# Antibody mutations against a cupin domain

The target is a cupin domain-containing protein from Bryobacterales.

Target sequence: MSEKYIFVNDLKDHSPLPENGILSRTLQNDTRTKVIQFTFAPGQELSAHTAPMPATIYIVSGEATLRLGEDTMEAAEGAFAYMTPLLEHGIQAKSEVVMLLTMIKNPPADPKP

Starting antibody Fv, numbered sequentially along each chain: VH: QVQLVQSGAEVKKPGSSVKVSCKASGGISDNLIFSWVRQAPGQGLEWMGWIMVIIRAANYAQKFQGRVIITADESSNTAYMELNSLKSEDTAVYYCAKLMDYSAGSDYYLWGGPIDIWGQGTMVTVSS VL: DIVLTQTPLSLPVSLGDQASISCRSSQSLVDSNGNTYLHWYLQKPGQSPKLLIYKVSNRFSGVPDRFSGSGSGTDFTLKISRVEAEDLGVYFCSQNVKSSYTTFGAGTKLELK

This is the structural model for those sequences.
């Protein structure tokens, strides 16, 4: 039977984190929305990159450095970012970080160049 | 067993573009990370960039920034590498490859491993 | 960028010889958790590269035990205890200590005298 919702009581309750790794957990993936939990070991990073759709980042726990375009932010538990399509961004974990990423798959058509 | 199958060889003129495909099949996870590596004749390996398919996030080696576009189609587990403004020195075999991946329960391990599986390579020849 | 310097660039051998290939890194390949991200690949003539050794000393599935890797920090060695004909080709070291960023050594050609 299809579920009408996904409920996770504590996102921080993840598998053992490898010392050098990043974990992903797909919480939702349908034609309109993808919701992914990322868990970073201390010092791990996603280097600067772009994505073709808008997304949000929410820091569930830990401390990280976020790069959002030309700006660099220190982020901790409770930090939130909305990213427009093609914005260059990256993250480096300073501690263990649990991050929630929500991606909008079927956005309004991008403005044509 | 995972296999990476690339599109066929191409002959291109200077100033044009090439787009190479790489399809992953067999025992694949949703958390594929494709890396692109090229090798000019008689030369070593040169990393071009990667894409994390699940979030469609791509990053490029500085040398190729502005000329390379790496994309992916999650539904078909296919990655693409497009190289623009081709020059004769871009003549090379272009490899796609994947990072070694692991899973435990609902969690997938994205990093911490080497490139483990390589595609067969795609020869791109740029000549006038 | 992290530069990997391989020596020698060409290594002539006779079948049955022991061979030793060096890889030196411009920076430590050790992460904050103590893991070392140095890997070895073999490219036989006309073939794609294949993984031999990962994280310094771990043999990939199907790799014969005559291959061994060692080293720490910035200095690494691949050894072949008894060279066989199928071992001929070009050996590359590689690193990815910062998760997504990969570099390769220039290669060492193992060839018959």
């Amino acid at each position: 039977m299809s579920e009408k919702y996904i409920f996770v009581n504590d996102l921080k309750d993840h598998s053992p984190l490898p010392e050098n790794g990043i974990l992903s957990r797909t919480l939702q993936n349908d034609t309109r929305t993808k919701v992914i939990q990322f868990t970073f070991a201390p010092g791990q990073e996603l280097s600067a990159h772009t994505a073709p759709m808008p997304a949000t980042i929410y820091i569930v726990s830990g401390e990280a450095t976020l790069r959002l375009g030309e700006d660099t932010m220190e982020a901790a538990e409770g930090a939130f970012a909305y990213m427009t399509p093609l914005l260059e961004h990256g993250i480096q974990a300073k501690s263990e970080v649990v991050m929630l990423l929500t991606m909008i798959k079927n956005p309004p058509a991008d403005p044509k160049p | 067993q995972v296999q990476l199958v690339q599109s066929g060889a191409e002959v291109k003129k200077p100033g044009s573009s090439v787009k190479v495909s790489c399809k992953a099949s067999g025992g694949i996870s949703d958390n594929l990370i494709f890396s692109w590596v090229r090798q000019a004749p008689g030369q070593g390996l040169e990393w071009m960039g990667w894409i994390m398919v699940i979030i469609r996030a791509a990053n490029y080696a500085q040398k190729f920034q502005g000329r390379v576009i790496i994309t992916a189609d999650e539904s078909s587990n296919t990655a693409y590498m497009e190289l623009n403004s081709l020059k004769s020195e871009d003549t090379a075999v272009y490899y796609c490859a994947k990072l070694m991946d692991y899973s435990a329960g609902s969690d997938y391990y994205l990093w911490g491993g080497p490139i483990d599986i390589w595609g067969q390579g795609t020869m791109v020849t740029v000549s006038s | 960028d992290i530069v990997l310097t391989q020596t020698p660039l060409s290594l002539p051998v006779s079948l049955g010889d022991q061979a030793s290939i060096s890889c030196r890194s411009s920076q430590s390949l050790v992460d904050s958790n103590g893991n070392t991200y140095l890997h070895w690949y073999l490219q036989k003539p006309g073939q794609s590269p294949k993984l031999l050794i990962y994280k310094v000393s771990n043999r990939f599935s199907g790799v014969p035990d005559r291959f061994s890797g060692s080293g720490s920090g910035t200095d690494f060695t691949l050894k072949i205890s008894r060279v066989e004909a199928e071992d001929l080709g070009v050996y590359f070291c590689s690193q990815n200590v910062k998760s997504s960023y990969t570099t390769f050594g220039a290669g060492t050609k193992l060839e018959l005298k």

All structures and binding outcomes here are computed predictions, and none comes from an experiment.

1. Do glutamate in place of VH Arg56, glycine in place of VH Ala57, isoleucine in place of VH Tyr109 and leucine in place of VL Ser99 make this antibody a weaker binder? No, it is predicted to be far stronger, and becomes the reference. In CDR-H2, Glu56 lies against target Pro52 and Met53 as arginine did, while Gly57 eases off target His49, which VH Ile55 now meets. In CDR-H3, Tyr109 only grazed the target, whereas Ile109 forms a main-chain hydrogen bond with target Ser24. Leu99 makes light contact, but its neighbours VL Lys98 and Ser100 engage target Glu45 and Ser47. The loops seem better seated, though no single mutation can take the credit.

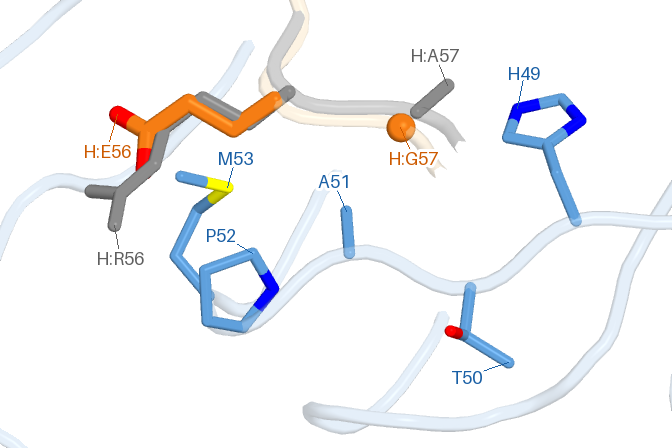
VH Arg56 to glutamate and Ala57 to glycine beside target His49 to Met53, with old side chains gray, new ones orange and target residues blue. Here and below, any dashes link polar atoms that lie close in one sampled model; the text counts only contacts that most of the models share.

2. Does the variant with leucine in place of both VH Ile55 and Glu56 weaken or strengthen the association? It weakens it in the prediction. Ile55 nestles among target Phe38, His49, Leu101 and Met103, but Leu55 keeps only Phe38. Leu56 preserves the contacts with target Pro52 and Met53. Leucine branches farther from the backbone than isoleucine, so a poorer fit at 55 is the likelier cause.

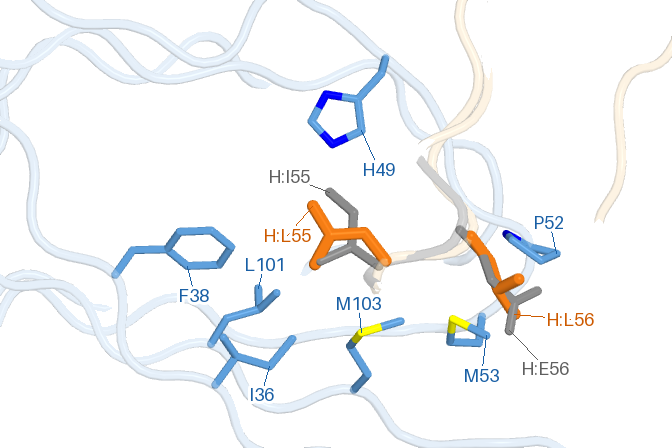
Leucines at VH 55 and 56, with target Phe38, His49, Pro52, Met53, Leu101 and Met103.

3. Any binding penalty from glutamate in place of VH Asn59 and phenylalanine in place of both VH Tyr108 and Leu110? Yes, a penalty is predicted. Glu59 hydrogen-bonds to target Ser47 but gives up asparagine's bond to the target Ala48 backbone. Phe108 moves from target Leu23 toward Pro16 and Gln37, and Phe110 spreads onto target Glu19 and Asn20. Meanwhile VH Trp50, Ile55 and Glu56 lose hold of target His49, Leu101 and Met53, respectively, which may outweigh the new contacts.

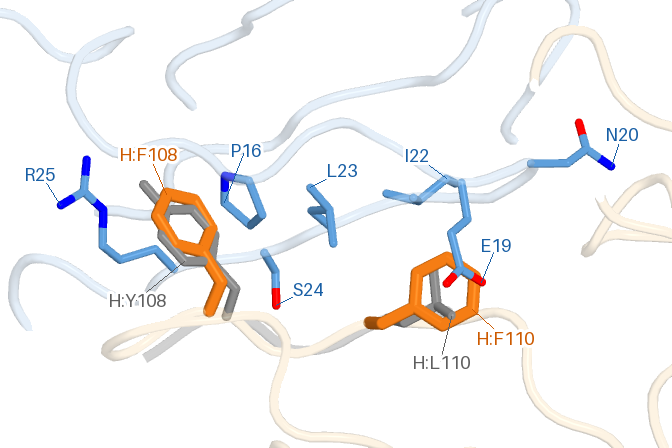
Phenylalanines at VH 108 and 110, near target Pro16, Glu19, Asn20, Leu23 and Arg25.

4. Would threonine in place of VH Ile109 and isoleucine in place of VL Asn35 tighten or loosen the grip? Loosen it, by prediction. Thr109 retains the main-chain bond to target Ser24, and Ile35 still rests against target Asn20, so the direct contacts explain little. Elsewhere, VH Trp50 slips from target His49 to Leu46, and VL Ser100 loses its bond to target Ser47.

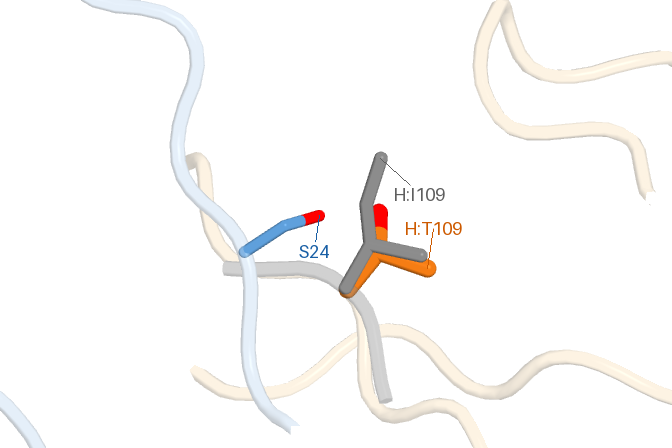
VH Ile109 to threonine, beside target Ser24.

5. I'm curious: do threonine in place of VH Gly105 and leucine in place of VL Asp31 leave the target bound more firmly than the reference does? No, less firmly, as modelled. Neither residue at 105 makes lasting contact. Asp31, in CDR-L1, hydrogen-bonds to target Gln44, which leucine's hydrocarbon side chain cannot do. That loss, along with the bond from VL Ser100 to target Ser47, plausibly accounts for the decline.

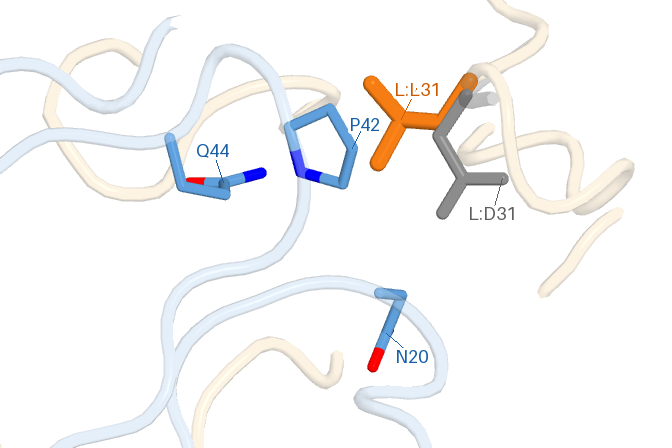
VL Asp31 to leucine near target Asn20, Pro42 and Gln44, with the old binder overlaid on the new pose.

6. Are glycine in place of VH Glu56 and serine in place of VL Leu99 likely to strengthen binding? No, predicted binding is far weaker. Glycine has no side chain to lay against target Pro52 and Met53. The restored Ser99 hydrogen-bonds to target Gln44, but the antibody shifts: VH Trp50 and Ile55 leave target His49, and VH Ala58 loses its main-chain bond with target Thr50. A side chain at 56 may help seat CDR-H2, although Ser99 could share the blame.

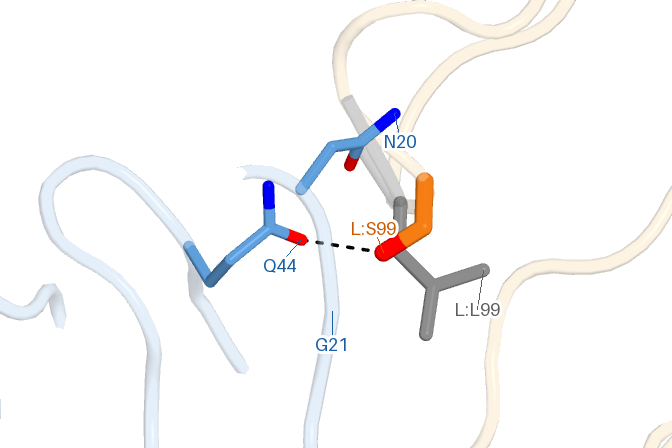
VL Leu99 to serine near target Asn20, Gly21 and Gln44, with the old binder overlaid on the new pose.

7. Do tyrosine in place of VH Ile55, histidine in place of VH Asn59, serine in place of VH Trp111 and phenylalanine in place of VL Ser32 make a weaker binder? Yes, far weaker in the model. Tyr55 hydrogen-bonds to target His89 but abandons Phe38 and His49. His59 loses the bonds to target Ser47 and Ala48, and Ser111 loses tryptophan's hold on target Ile22 and Ser24. Phe32 leans on target Pro42 and Gly43, where serine bonded to their backbone. The pose moves, and the cost cannot be assigned to one mutation.

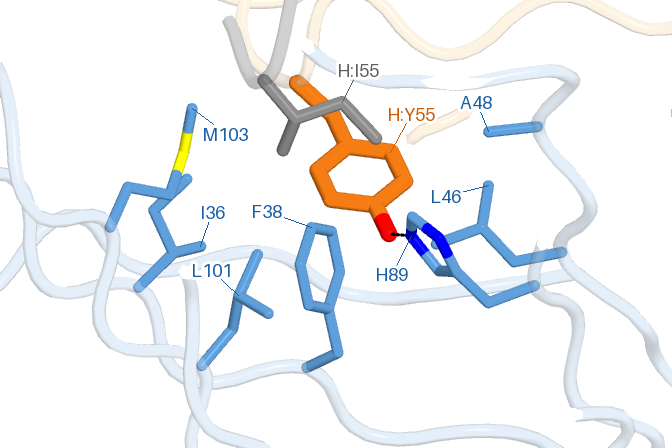
VH Ile55 to tyrosine, among target Phe38, His89, Leu101 and Met103.

8. Does the variant with leucine in place of VH Ile109 and glutamate in place of VH Leu110 weaken or strengthen the association? Neither: predicted binding is about the same, and the reference stays. Leu109 switches the main-chain bond from target Ser24 to Ile22 and also lies against Ile22. Glu110 gives up leucine's contacts with target Gly21 and Leu23. The gain and loss may cancel.

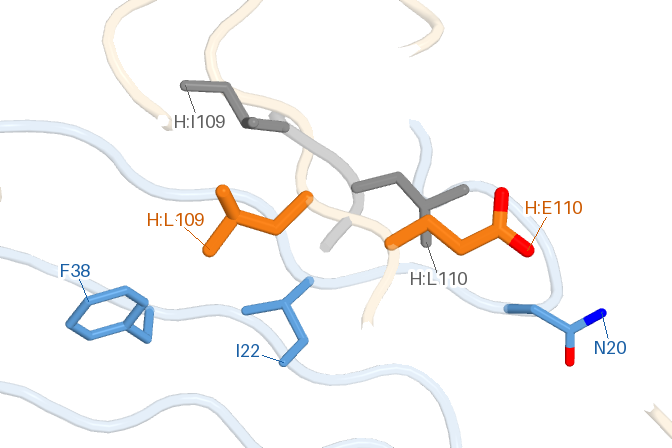
Leucine at VH 109 and glutamate at VH 110 near target Asn20, Ile22 and Phe38, with the old binder overlaid on the new pose.

9. Any binding penalty from asparagine in place of VH Asp107 and glutamate in place of VH Trp111? None; the prediction is a bonus, and this becomes the reference. Asp107's salt bridge with target Arg25 disappears, as do Trp111's bonds to target Ile22 and Ser24. Asn107 only brushes target Ile22 and Leu23, and Glu111 skims target Gln44 and Glu45. The antibody repositions, and framework residue VH Glu74 gains a hydrogen bond to target Asn29, but these contacts do not readily explain the improvement.

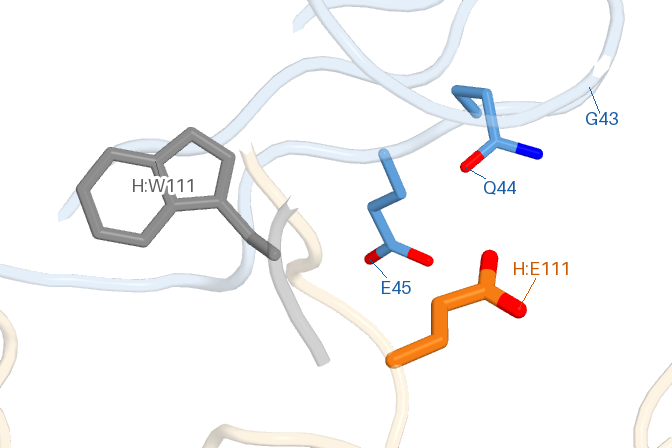
VH Trp111 to glutamate near target Gly43, Gln44 and Glu45, with the old binder overlaid on the new pose.

10. Would methionine in place of VH Ile55 and threonine in place of VL Ser100 tighten or loosen the grip? The model says loosen it. Met55 keeps target Phe38 and His49 but trades Leu101 for Leu46. Position 100 is only lightly engaged before and after. As with leucine and tyrosine, the replacement at 55 covers a different set of residues, suggesting that isoleucine's shape matters.

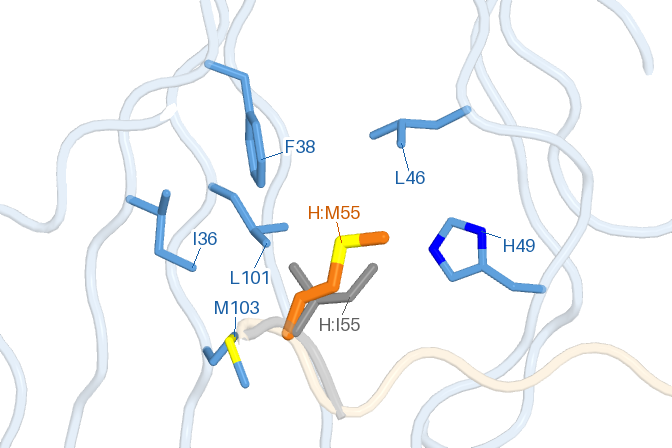
VH Ile55 to methionine, among target Phe38, Leu46, His49 and Leu101.

11. I'd welcome your view: do serine in place of VH Asn59 and alanine in place of VH Gly105 leave the target bound more firmly than the reference does? No, about as firmly by prediction, and neither is kept. Serine preserves the hydrogen bond to the target Ala48 backbone, which glutamate and histidine lost, so a small polar side chain seems sufficient. Ala105, like glycine, finds no steady partner.

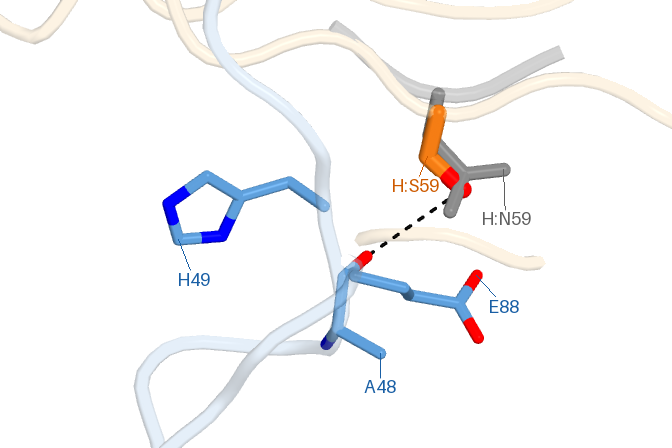
VH Asn59 to serine, near target Ala48, His49 and Glu88.

12. Are asparagine in place of VH Trp50 and tryptophan in place of VH Tyr108 likely to strengthen binding? No, they are expected to weaken it. Trp108 turns tyrosine's contact with target Ile22 into a main-chain bond and reaches target Ser24 and Phe38. However, Asn50 loses the contact that tryptophan's broad ring made with target His49, and VH Asn59 lets go of target Ala48. VH Met52 moves against His49, apparently without making up the loss.

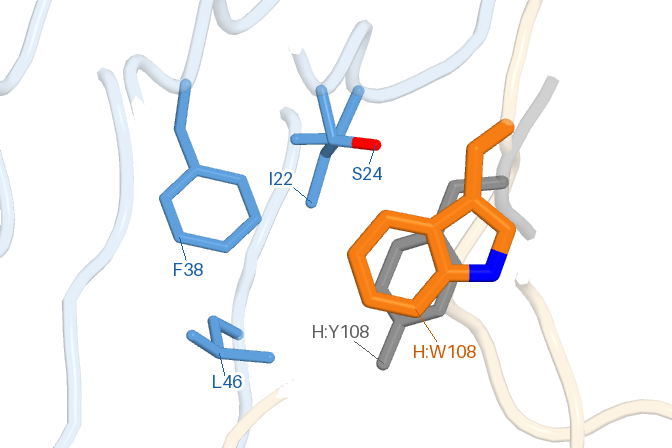
VH Tyr108 to tryptophan, with target Ile22, Ser24, Phe38 and Leu46.

13. Do asparagine in place of VH Glu56, isoleucine in place of VH Tyr108 and glutamate in place of VL Asn33 make a weaker binder? Yes, the prediction is weaker. Asn56 keeps target Met53 and adds Pro52, Ile108 exchanges contact with target Ile22 for a main-chain bond with Ser24, and Glu33 settles closer to target Asn20. These contacts offer no clear reason for the decline.

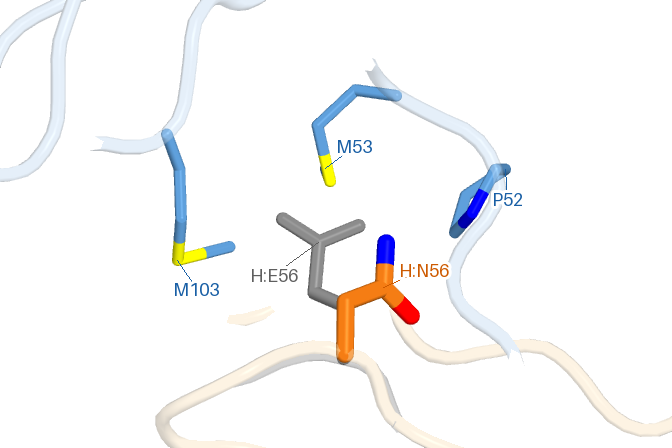
VH Glu56 to asparagine, near target Pro52, Met53 and Met103.

14. Does the variant with tyrosine in place of VH Gly105, glutamate in place of VH Tyr108 and leucine in place of VH Ile115 weaken or strengthen the association? It strengthens the computed association and becomes the reference. Tyr105 reaches target Pro18 and Leu23, a nonpolar surface suited to an aromatic ring and one that glycine, alanine and threonine never held. Glu108 moves from target Ile22 to Leu23, while VH Ile109 takes up Ile22 and VH Asn107 bonds to the target Ser24 backbone. Position 115 stays out of steady contact. Tyrosine is a plausible contributor, though it is not tested alone.

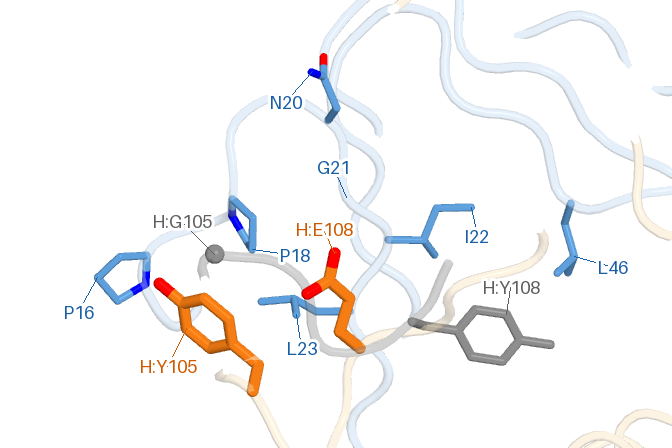
VH Tyr108 to glutamate and Gly105 to tyrosine, with target Pro18, Ile22 and Leu23.

15. Any binding penalty from serine in place of VH Trp50, valine in place of VH Ile54, and aspartate in place of both VH Glu56 and Gly57? Yes, a large predicted one. Ser50 loses target His49, and the shorter Val54 keeps its backbone bond to target Lys34 but no longer reaches Ile36. Asp56 still meets target Met53, and Asp57 touches target His49 and bonds to His89. Yet VH Ile55 leaves His49, VH Asn59 releases target Ala48 and VH Tyr105 leaves target Pro18. Lost hydrophobic packing probably contributes.

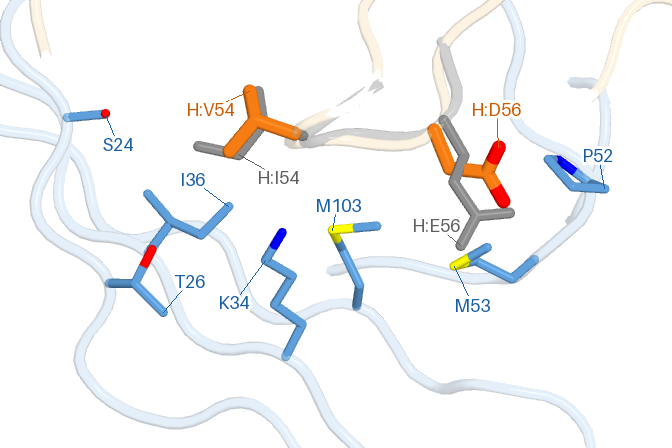
VH Ile54 to valine and Glu56 to aspartate, with target Lys34, Ile36, Pro52 and Met53.

The best design overall comes from step 14. It carries the mutations of steps 1, 9 and 14, and is predicted to bind far better than the starting antibody, with a confidently modelled interface.

Final sequence: VH: QVQLVQSGAEVKKPGSSVKVSCKASGGISDNLIFSWVRQAPGQGLEWMGWIMVIIEGANYAQKFQGRVIITADESSNTAYMELNSLKSEDTAVYYCAKLMDYSAYSNEILEGGPLDIWGQGTMVTVSS VL: DIVLTQTPLSLPVSLGDQASISCRSSQSLVDSNGNTYLHWYLQKPGQSPKLLIYKVSNRFSGVPDRFSGSGSGTDFTLKISRVEAEDLGVYFCSQNVKLSYTTFGAGTKLELK

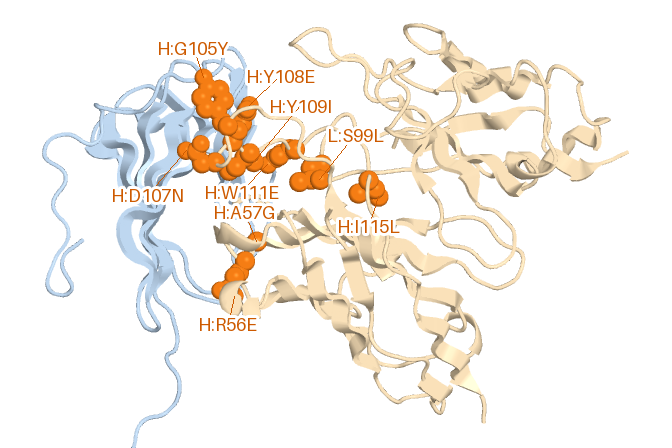
The whole final complex, with the target pale blue, the binder pale orange and side chains that differ from the start as orange spheres.

What does this target want from a binder? The predictions favor an interface carried mainly by VH, though every step combines mutations, so individual preferences are inferences. In CDR-H2, they favor Trp50 against target His49, Ile54 against Ile36, and Ile55 among Phe38, His49 and Leu101. Position 56 suits a side chain that reaches target Met53, with glutamate in the best design, and 59 suits asparagine or serine bonding to the target Ala48 backbone. Framework Glu74 pairs with target Lys34 and Asn29.

In CDR-H3, they favor an aromatic ring at 105 over target Pro18 and Leu23, and main-chain pairing of Asn107 and Ile109 with target Ser24 and Ile22. Ile109 also lays its nonpolar side chain against target Phe38 and Leu46, Glu108 rests on Leu23, and Glu111 hydrogen-bonds to Ser47.

The changes to avoid, on these predictions, are shrinking VH Trp50, reshaping VH Ile55, removing the side chain at VH 56, and putting hydrophobic residues at hydrogen-bonding CDR-L1 positions. New contacts elsewhere seldom appear to repay a loosened CDR-H2.